A phenylalanine on a strand of the target, the DUF3870 domain-containing protein from Clostridium, lies at the heart of this site, with charged residues around it. A 68-residue minibinder covers it with two helices and the loop between them.

Target: MRKNKIFISAYSKLPQGISAAEIYVEAAMSLVVDRNTGTIYDMECTLATDIAKEYIKDIVVGRNINQIDDIIQDIKDNYLGTAQRAVIAVLTNCYKRYMLVHVNFDENK

Starting binder: SEIKRQILFMLAPLQRFFKKGEITKENAKEFLRQAREEYGSKKMKEVFEKYFGDDPEMREIFDEVFDN

Modelled complex:
């Protein structure tokens, strides 16, 4: 089965420091992932600028979602924007959704 | 609402990846079935009609999940 791809999408909302206006950073992320291997084929996210979107995409695409700790570390080291925590949170939520699908697939073997 | 905004943020990239040929019709339907269970048919249909209802390819995919 060559086309065992899945579409995964997740959302996060984190407070952005101390503000009487209750300011939050929202992020959504969508991934196309190989269900069997965990290879990330493509990514889209809701960052403020096209440069930031492409930068995160360059870190994430081609990586394996099962090695999420390595991906997170690269984001921590190389993306120092104010949305860093929201990006890590939404990527983590995508991983959790992948694990639910992957675990169910294993139970059918 | 926040739920409808979440739905929009998921359907827009679903449409874009489908139009680019990166996911199949069956991949999109699998996701829509999961989203139906998570968000309910009513809010999913409201967002679809408002933002995607004039796209015949997406309507075909959507109707196959939500009209059955």
């Amino acid at each position: 089965m060559r086309k065992n791809k899945i579409f995964i999408s997740a959302y996060s909302k984190l407070p952005q420091g101390i503000s009487a206006a209750e300011i939050y950073v929202e992020a959504a992320m969508s991934l196309v992932v190989d269900r069997n291997t965990g290879t990330i084929y493509d990514m889209e996210c809701t960052l403020a600028t096209d440069i930031a979107k492409e930068y995160i995409k360059d870190i994430v695409v081609g990586r394996n979602i099962n090695q999420i700790d390595d991906i997170i570390q690269d984001i921590k080291d190389n993306y120092l924007g104010t949305a860093q925590r929201a990006v890590i949170a939404v990527l983590t939520n995508c991983y959790k959704r992948y694990m639910l699908v992957h675990v169910n697939f294993d139970e059918n073997k | 609402s926040e739920i409808k905004r979440q739905i929009l943020f998921m359907l827009a990239p679903l449409q874009r990846f489908f139009k680019k040929g990166e996911i199949t019709k069956e991949n999109a339907k699998e996701f829509l079935r999961q989203a139906r269970e998570e968000y309910g048919s009513k809010k999913m249909k409201e967002v679809f009609e408002k933002y995607f209802g004039d796209d015949p390819e997406m309507r075909e995919i959507f109707d196959e999940v939500f009209d059955n």

That phenylalanine is the target's Phe7. Each variant makes substitutions in the current lead, the best binder so far. Every structure and binding change here is a computed prediction, not an observation.

Q: What is the net effect on binding of Glu22 to Met with Asn27 to Asp?

A: No net effect is predicted. In the loop, Met22 removes a like-charge pairing with target Asp42, touches target Val32 and forms a backbone hydrogen bond to target Lys5. On helix 2, Asp27 loses asparagine's hydrogen bond to that lysine's backbone. Gain and loss may cancel, and neither substitution is kept.

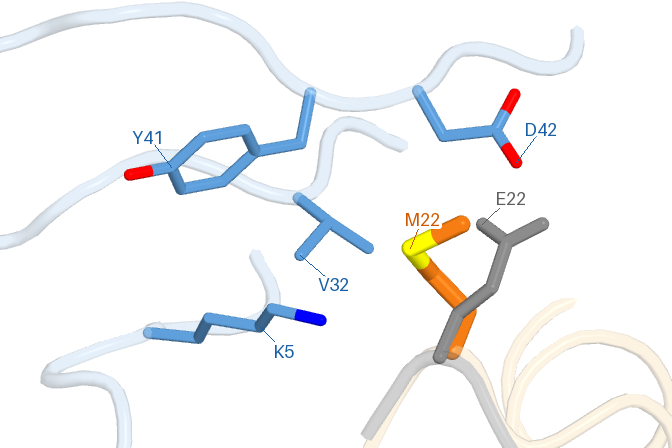
Glu22 to Met, with the old side chain gray, the new one orange, and target Lys5, Val32 and Asp42 blue. The close-ups each come from a single predicted structure, whose polar contacts are dashed; only those that persist from model to model count as bonds in the text.

Q: With Arg5 to Glu and Glu30 to Ala, is binding tightened or loosened?

A: Loosened, by the look of the prediction. On helix 1, position 5 trades a salt bridge with target Glu26 for a like-charge pairing. On helix 2, Ala30 gives up the bridge to target Arg35. Either could be costly, and the starting design stays.

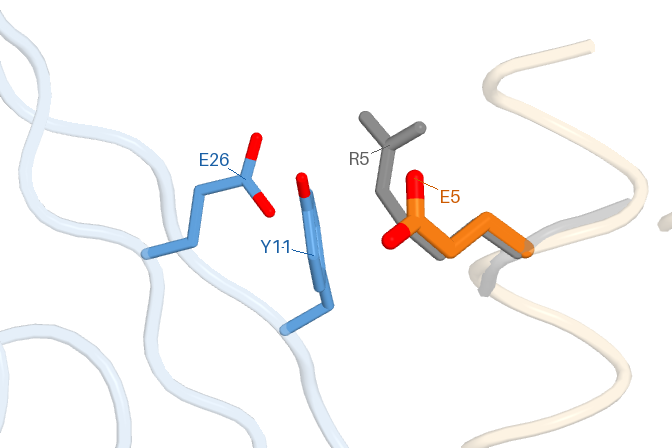
Arg5 to Glu, beside target Tyr11 and Glu26.

Q: Would Gln6 to Arg with Met10 to Ala strengthen the binder's grip?

A: Yes, predicted binding strengthens. Both sit on helix 1. Arg6 still lies against target Tyr11, despite the like charge of target Arg97 nearby. Met10 rested on target Ser9, which Ala10 only grazes. Binder Glu2 also gains contact with Tyr11, and binder Glu22 a backbone hydrogen bond to target Lys5. Perhaps the helix settles better, though neither substitution can claim sole credit. This becomes the current lead.

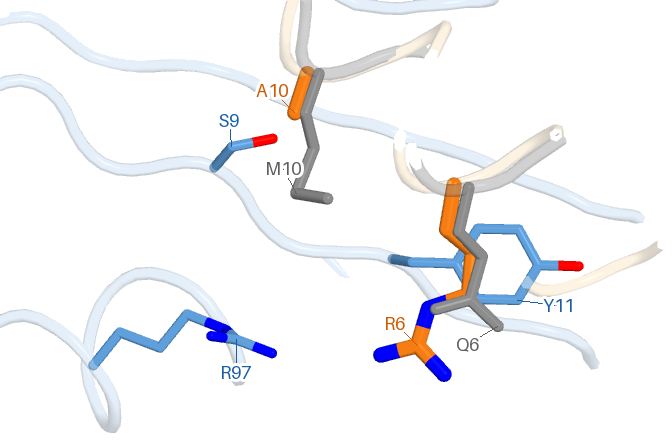
Met10 to Ala and Gln6 to Arg, with target Ser9, Tyr11 and Arg97.

Q: Do Glu2 to Lys, Phe9 to Leu and Ala10 to Ser make a better or a worse binder?

A: A worse binder, as modelled. Along helix 1, Leu9 keeps contact with target Ala28, and Ser10 adds hydrogen bonds to target Ser9 and Tyr11. But Lys2 puts a positive charge beside target Lys13, where glutamate made a salt bridge. That repulsion, or the lost ring, may outweigh the new bonds.

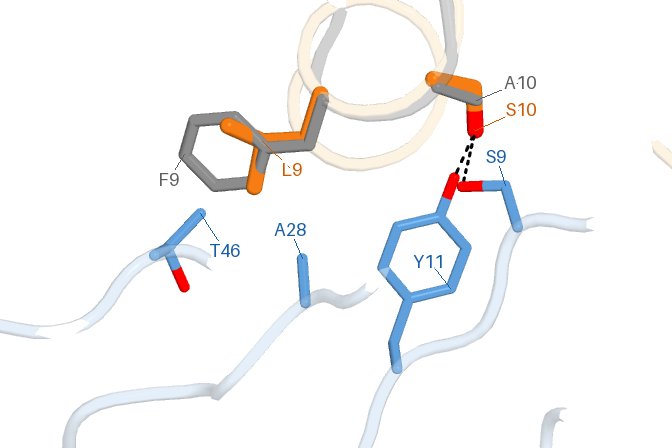
Phe9 to Leu and Ala10 to Ser, with target Ser9, Tyr11 and Ala28.

Q: What impact do Leu14 to Phe and Glu22 to Asn have on binding strength?

A: Predicted strength decreases sharply. In the current lead, Leu14 on helix 1 touches target Phe7 and Glu22 touches target Asp42. The variant cannot be placed reliably, so crowding by the new ring is only a guess.

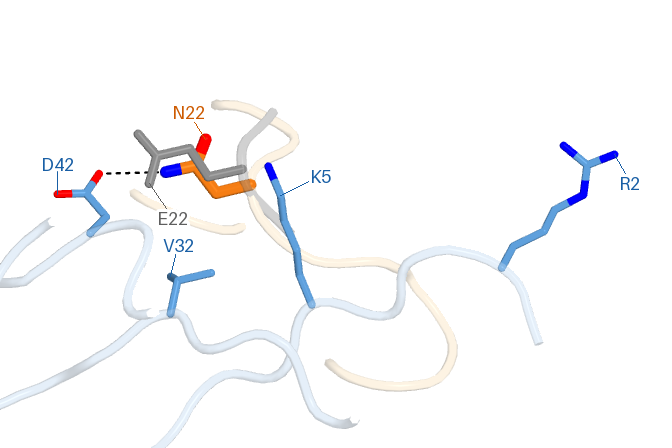
Glu22 to Asn, with target Lys5, Val32 and Asp42.

Q: What is the net effect of Glu22 to Tyr with Glu30 to Gln?

A: A large net loss in computed binding. Tyr22 lies against target Val32 and Asp42, but binder positions 22 and 27 both lose their hydrogen bonds to target Lys5. Gln30 also loses the salt bridge to target Arg35. Hydrophobic contact apparently cannot replace these polar links.

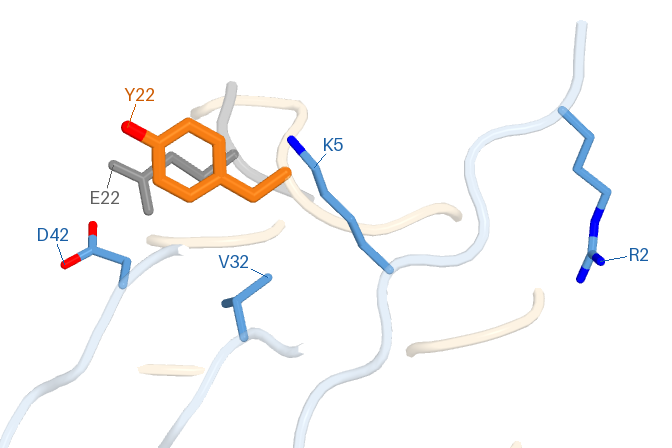
Glu22 to Tyr, near target Lys5, Val32 and Asp42.

Q: With Glu2 to Met and Leu14 to Val, does binding tighten or loosen?

A: It loosens greatly in the prediction. The substitutions remove the acid that paired with target Lys13 and shorten a side chain that reached target Phe7. No dependable arrangement of the complex emerges to show which matters.

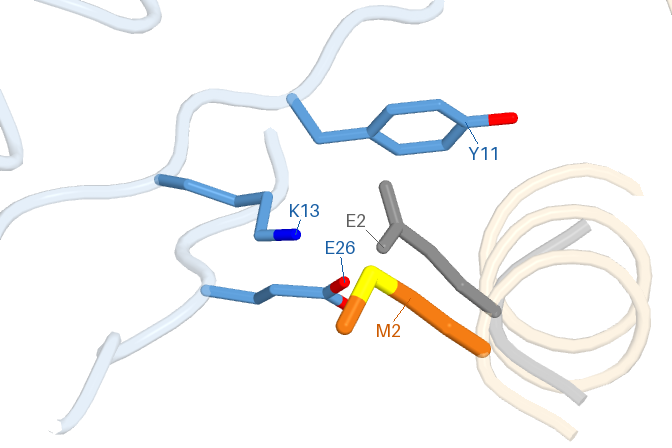
Glu2 to Met, with target Tyr11, Lys13 and Glu26.

Q: Would Arg6 to Met with Glu22 to Phe strengthen the grip?

A: No, the modelled grip is much weaker. Hydrophobic side chains replace the charged ones that lay against target Tyr11 and Asp42. Where this variant sits is uncertain, so contacts cannot explain the loss.

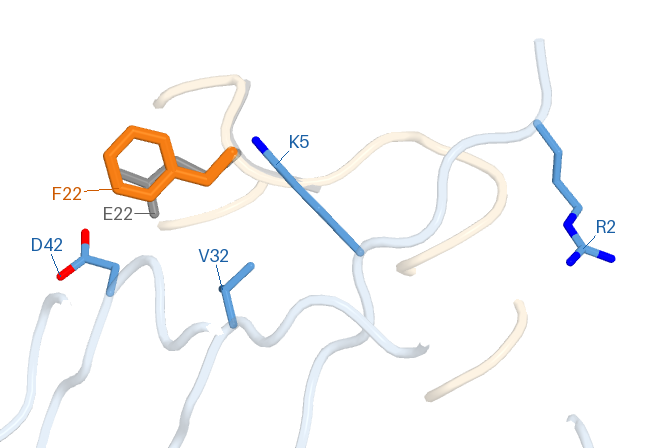
Glu22 to Phe, with target Lys5, Val32 and Asp42.

Q: Is the binder better or worse with Arg6 to Ser and Phe17 to Tyr?

A: Far worse, by prediction. Ser6 still touches target Tyr11. On helix 1, Tyr17 adds a hydrogen bond to target Asp42 but loses contact with target Ser30 and Met43. Binder Lys20 loses its salt bridge to that same aspartate, and binder Glu22 its bond to target Lys5. The added hydroxyl may disturb an already good fit.

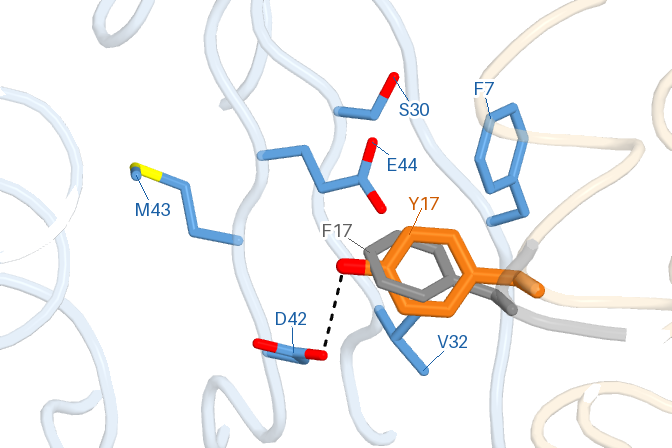
Phe17 to Tyr, among target Phe7, Val32 and Asp42.

Q: How do Pro13 to Thr and Ile23 to Leu affect binding strength?

A: Predicted strength increases. Thr13 keeps proline's contacts with target Phe7, Ser30 and Glu44 and adds a hydrogen bond to Ser30. In the loop, Leu23 covers target Phe7 and Val32 as isoleucine did, while binder Arg6 gains a salt bridge to target Glu26. The new hydrogen bond and the removal of a proline from helix 1 are plausible reasons, but Leu23 may contribute too. Both substitutions enter the current lead.

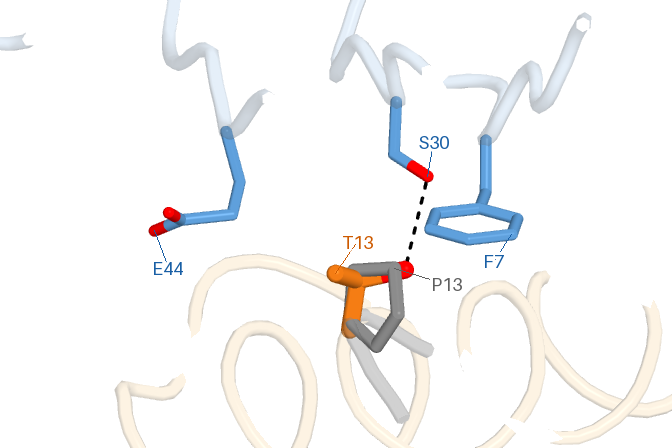
Pro13 to Thr, with target Phe7, Ser30 and Glu44.

Q: What is the net effect of Arg5 to Asn with Phe17 to Trp?

A: A net loss in predicted binding. Asn5 drops the salt bridge to target Glu26. Trp17 keeps phenylalanine's contacts, adds target Leu31 and Glu44, and hydrogen bonds to target Asp42. The larger ring may fit less comfortably despite touching more, though its effect is not isolated.

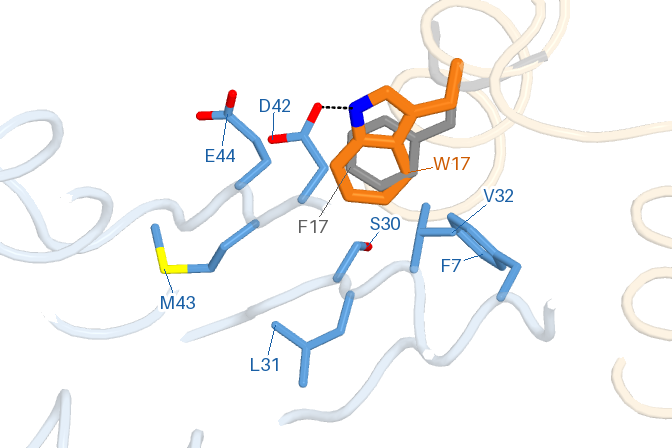
Phe17 to Trp, among target Phe7, Leu31, Val32 and Asp42.

Q: With Arg5 to His and Tyr39 to Phe, is binding tightened or loosened?

A: Seemingly neither, as computed. His5 loses the bridge to target Glu26, and position 39 on helix 2 loses a faint touch on target Tyr11. This suggests that the bridge is dispensable. The current lead stays.

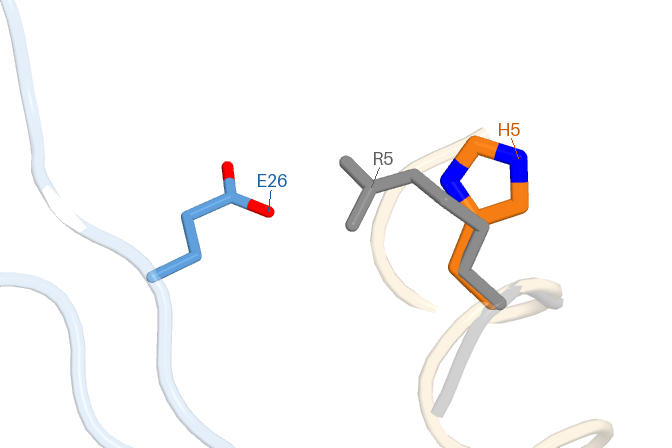
Arg5 to His, with target Glu26.

Q: Would Arg6 to Glu, Phe9 to Ile and Thr24 to Ser strengthen the grip?

A: No, they are predicted to weaken it severely. In the current lead, Arg6 engages target Tyr11 and Glu26, Phe9 spreads across a patch including target Ala28, Met29 and Cys45, and Thr24 in the loop touches target Arg2. Losing the broad ring is a reasonable suspect, but the variant has no trustworthy placement to check.

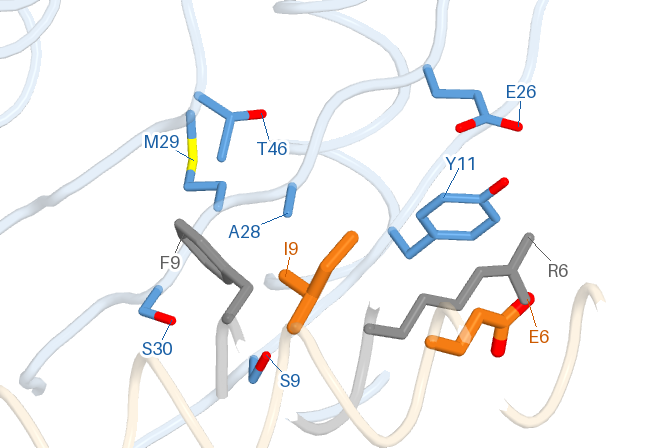
Phe9 to Ile and Arg6 to Glu, with target Tyr11, Glu26, Ala28 and Met29.

Q: Do Thr13 to Ser, Glu22 to Leu and Tyr39 to Phe make a better or a worse binder?

A: Neither; predicted binding stays comparable. Ser13 packs less against target Ser30 but keeps the hydrogen bond, so the hydroxyl may be what counts. Leu22 removes the like charge beside target Asp42 and reaches target Val32, while Phe39 makes no lasting contact. None is carried forward.

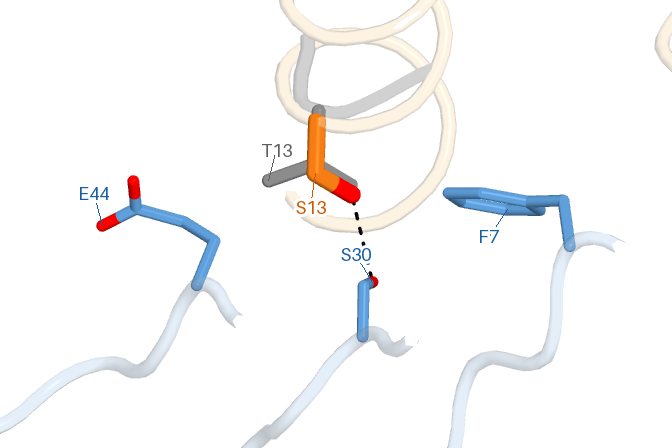
Thr13 to Ser, with target Phe7, Ser30 and Glu44.

Q: What is the impact of Arg6 to Ile, Asn27 to Tyr and Glu38 to Asp?

A: Computed binding strength decreases. Ile6 touches target Tyr11 and Val25 but loses arginine's polar links. Tyr27 gives up the bond to the backbone of target Lys5, instead lying along target Lys3 through Ile6 and hydrogen bonding to target Arg35. On helix 2, Asp38 preserves the salt bridge to target Arg97. The added packing seems not to repay what is lost.

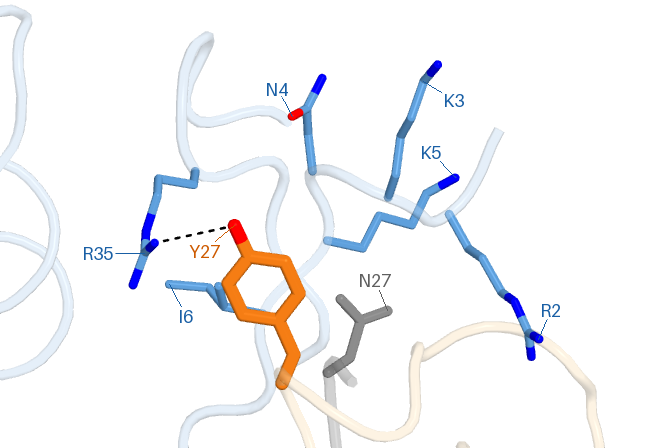
Asn27 to Tyr, beside target Lys3, Lys5, Ile6 and Arg35.

Q: What net effect follows from Phe17 to Asn with Glu22 to Leu?

A: A large net loss in modelled binding. Of phenylalanine's broad footprint, Asn17 retains only target Val32, and binder Thr13 and Phe31 lose some packing too. Leu22 touches target Asp42 and gains a backbone bond to target Lys5. Since Leu22 appeared earlier in a comparable variant, the missing ring is the likelier cause.

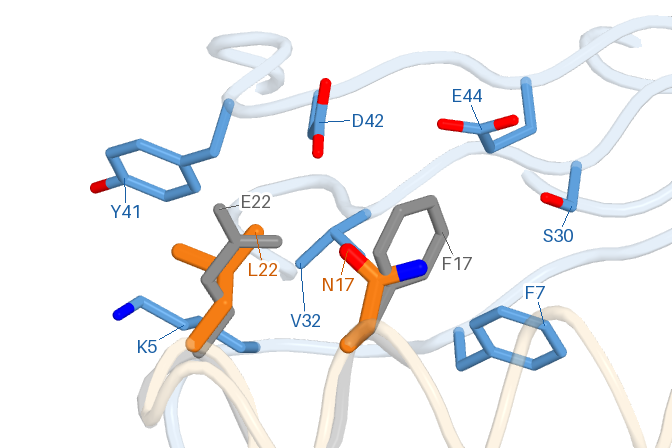
Phe17 to Asn and Glu22 to Leu, with target Lys5, Phe7, Val32 and Asp42.

Q: Do Asn27 to Glu and Phe31 to Leu tighten or loosen binding?

A: They loosen it markedly, going by the prediction. On helix 2, Asn27 bonded to the backbone of target Lys5, and Phe31 rested on target Phe7 and Ser9. Either role could matter, but the new complex is too uncertain to say.

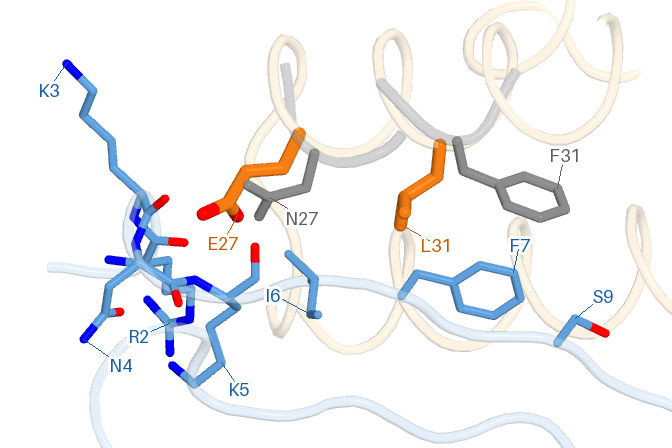
Phe31 to Leu and Asn27 to Glu, laid onto the earlier design's pose, with target Lys5, Phe7 and Ser9.

Q: Would Lys19 to His, Phe31 to Tyr and Phe52 to Ile strengthen the grip?

A: Yes, binding is predicted to strengthen. Tyr31 meets target Phe7 and Ser9 just as phenylalanine did. Positions 19 on helix 1 and 52 on helix 3 make no stable target contact before or after, and binder Arg6 loses its bridge to target Glu26. The contacts do not explain the gain. All three substitutions join the current lead.

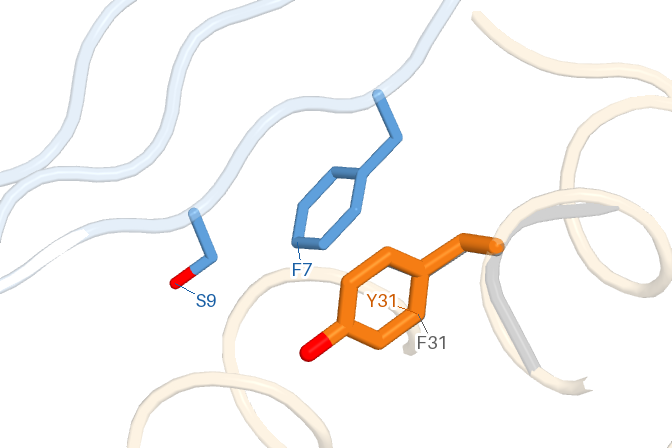
Phe31 to Tyr, with target Phe7 and Ser9.

Q: Is the binder better or worse with Glu2 to Ser and Arg6 to Glu?

A: Neither; expected binding is comparable. Ser2 loses both the salt bridge to target Lys13 and the like-charge pairing with target Glu26, and now touches target Tyr11. Glu6 stays against that tyrosine without arginine's hydrogen bond. This end of helix 1 seems to tolerate some trades of charge. Neither substitution is kept.

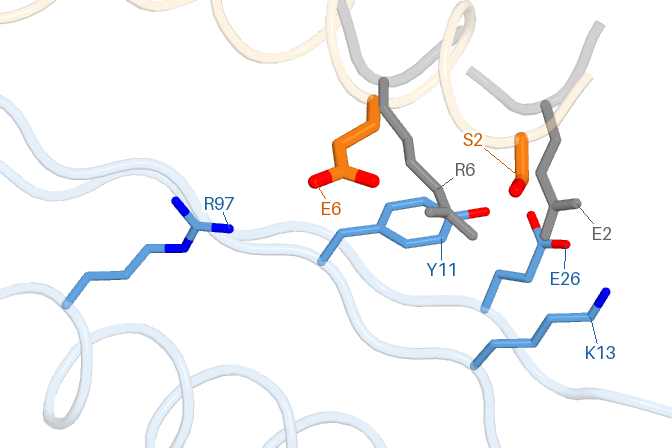
Arg6 to Glu and Glu2 to Ser, with target Tyr11, Lys13, Glu26 and Arg97.

The best design overall carries Gln6 to Arg, Met10 to Ala, Pro13 to Thr, Lys19 to His, Ile23 to Leu, Phe31 to Tyr and Phe52 to Ile. It is predicted to bind far better than the start, with a confidently modelled interface.

Final binder: SEIKRRILFALATLQRFFHKGELTKENAKEYLRQAREEYGSKKMKEVFEKYIGDDPEMREIFDEVFDN

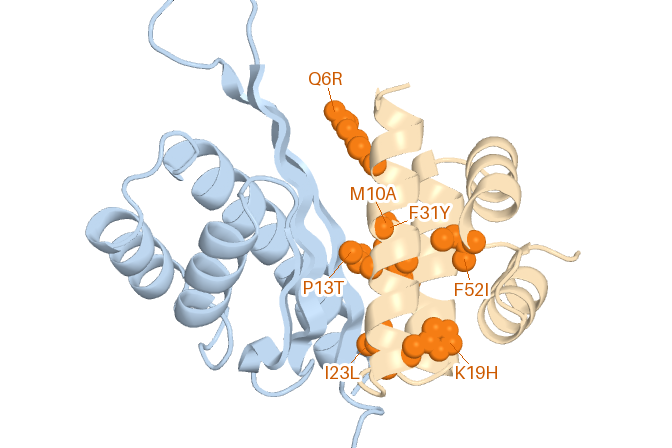
The final complex, with the target pale blue, the binder pale orange, and side chains that differ from the start as orange spheres.

So what does this target want? Because the substitutions came in groups, each position's preference is an inference. The predictions favor a hydrophobic cover over target Phe7, made by binder Leu14, Phe17, Leu23 and an aromatic ring at 31, with binder Phe9 covering the patch around target Ala28. They favor a small hydroxyl side chain at binder position 13, bonded to target Ser30, and alanine at 10 together with arginine at 6.

Around that core, the favored designs keep binder Asn27 on the backbone of target Lys5, and salt bridges from binder Arg16, Lys20, Glu30 and Glu38 to target Glu44, Asp42, Arg35 and Arg97, respectively. The bridges from binder positions 2 and 5 appear more negotiable, although variants that reverse either charge fare worse. The predictions also disfavor variants that resize Leu14, remove the ring at 9 or 31, neutralize Glu30, put an aromatic ring at 22, or exchange Phe17 for a larger or more polar side chain, even when it offers a new hydrogen bond.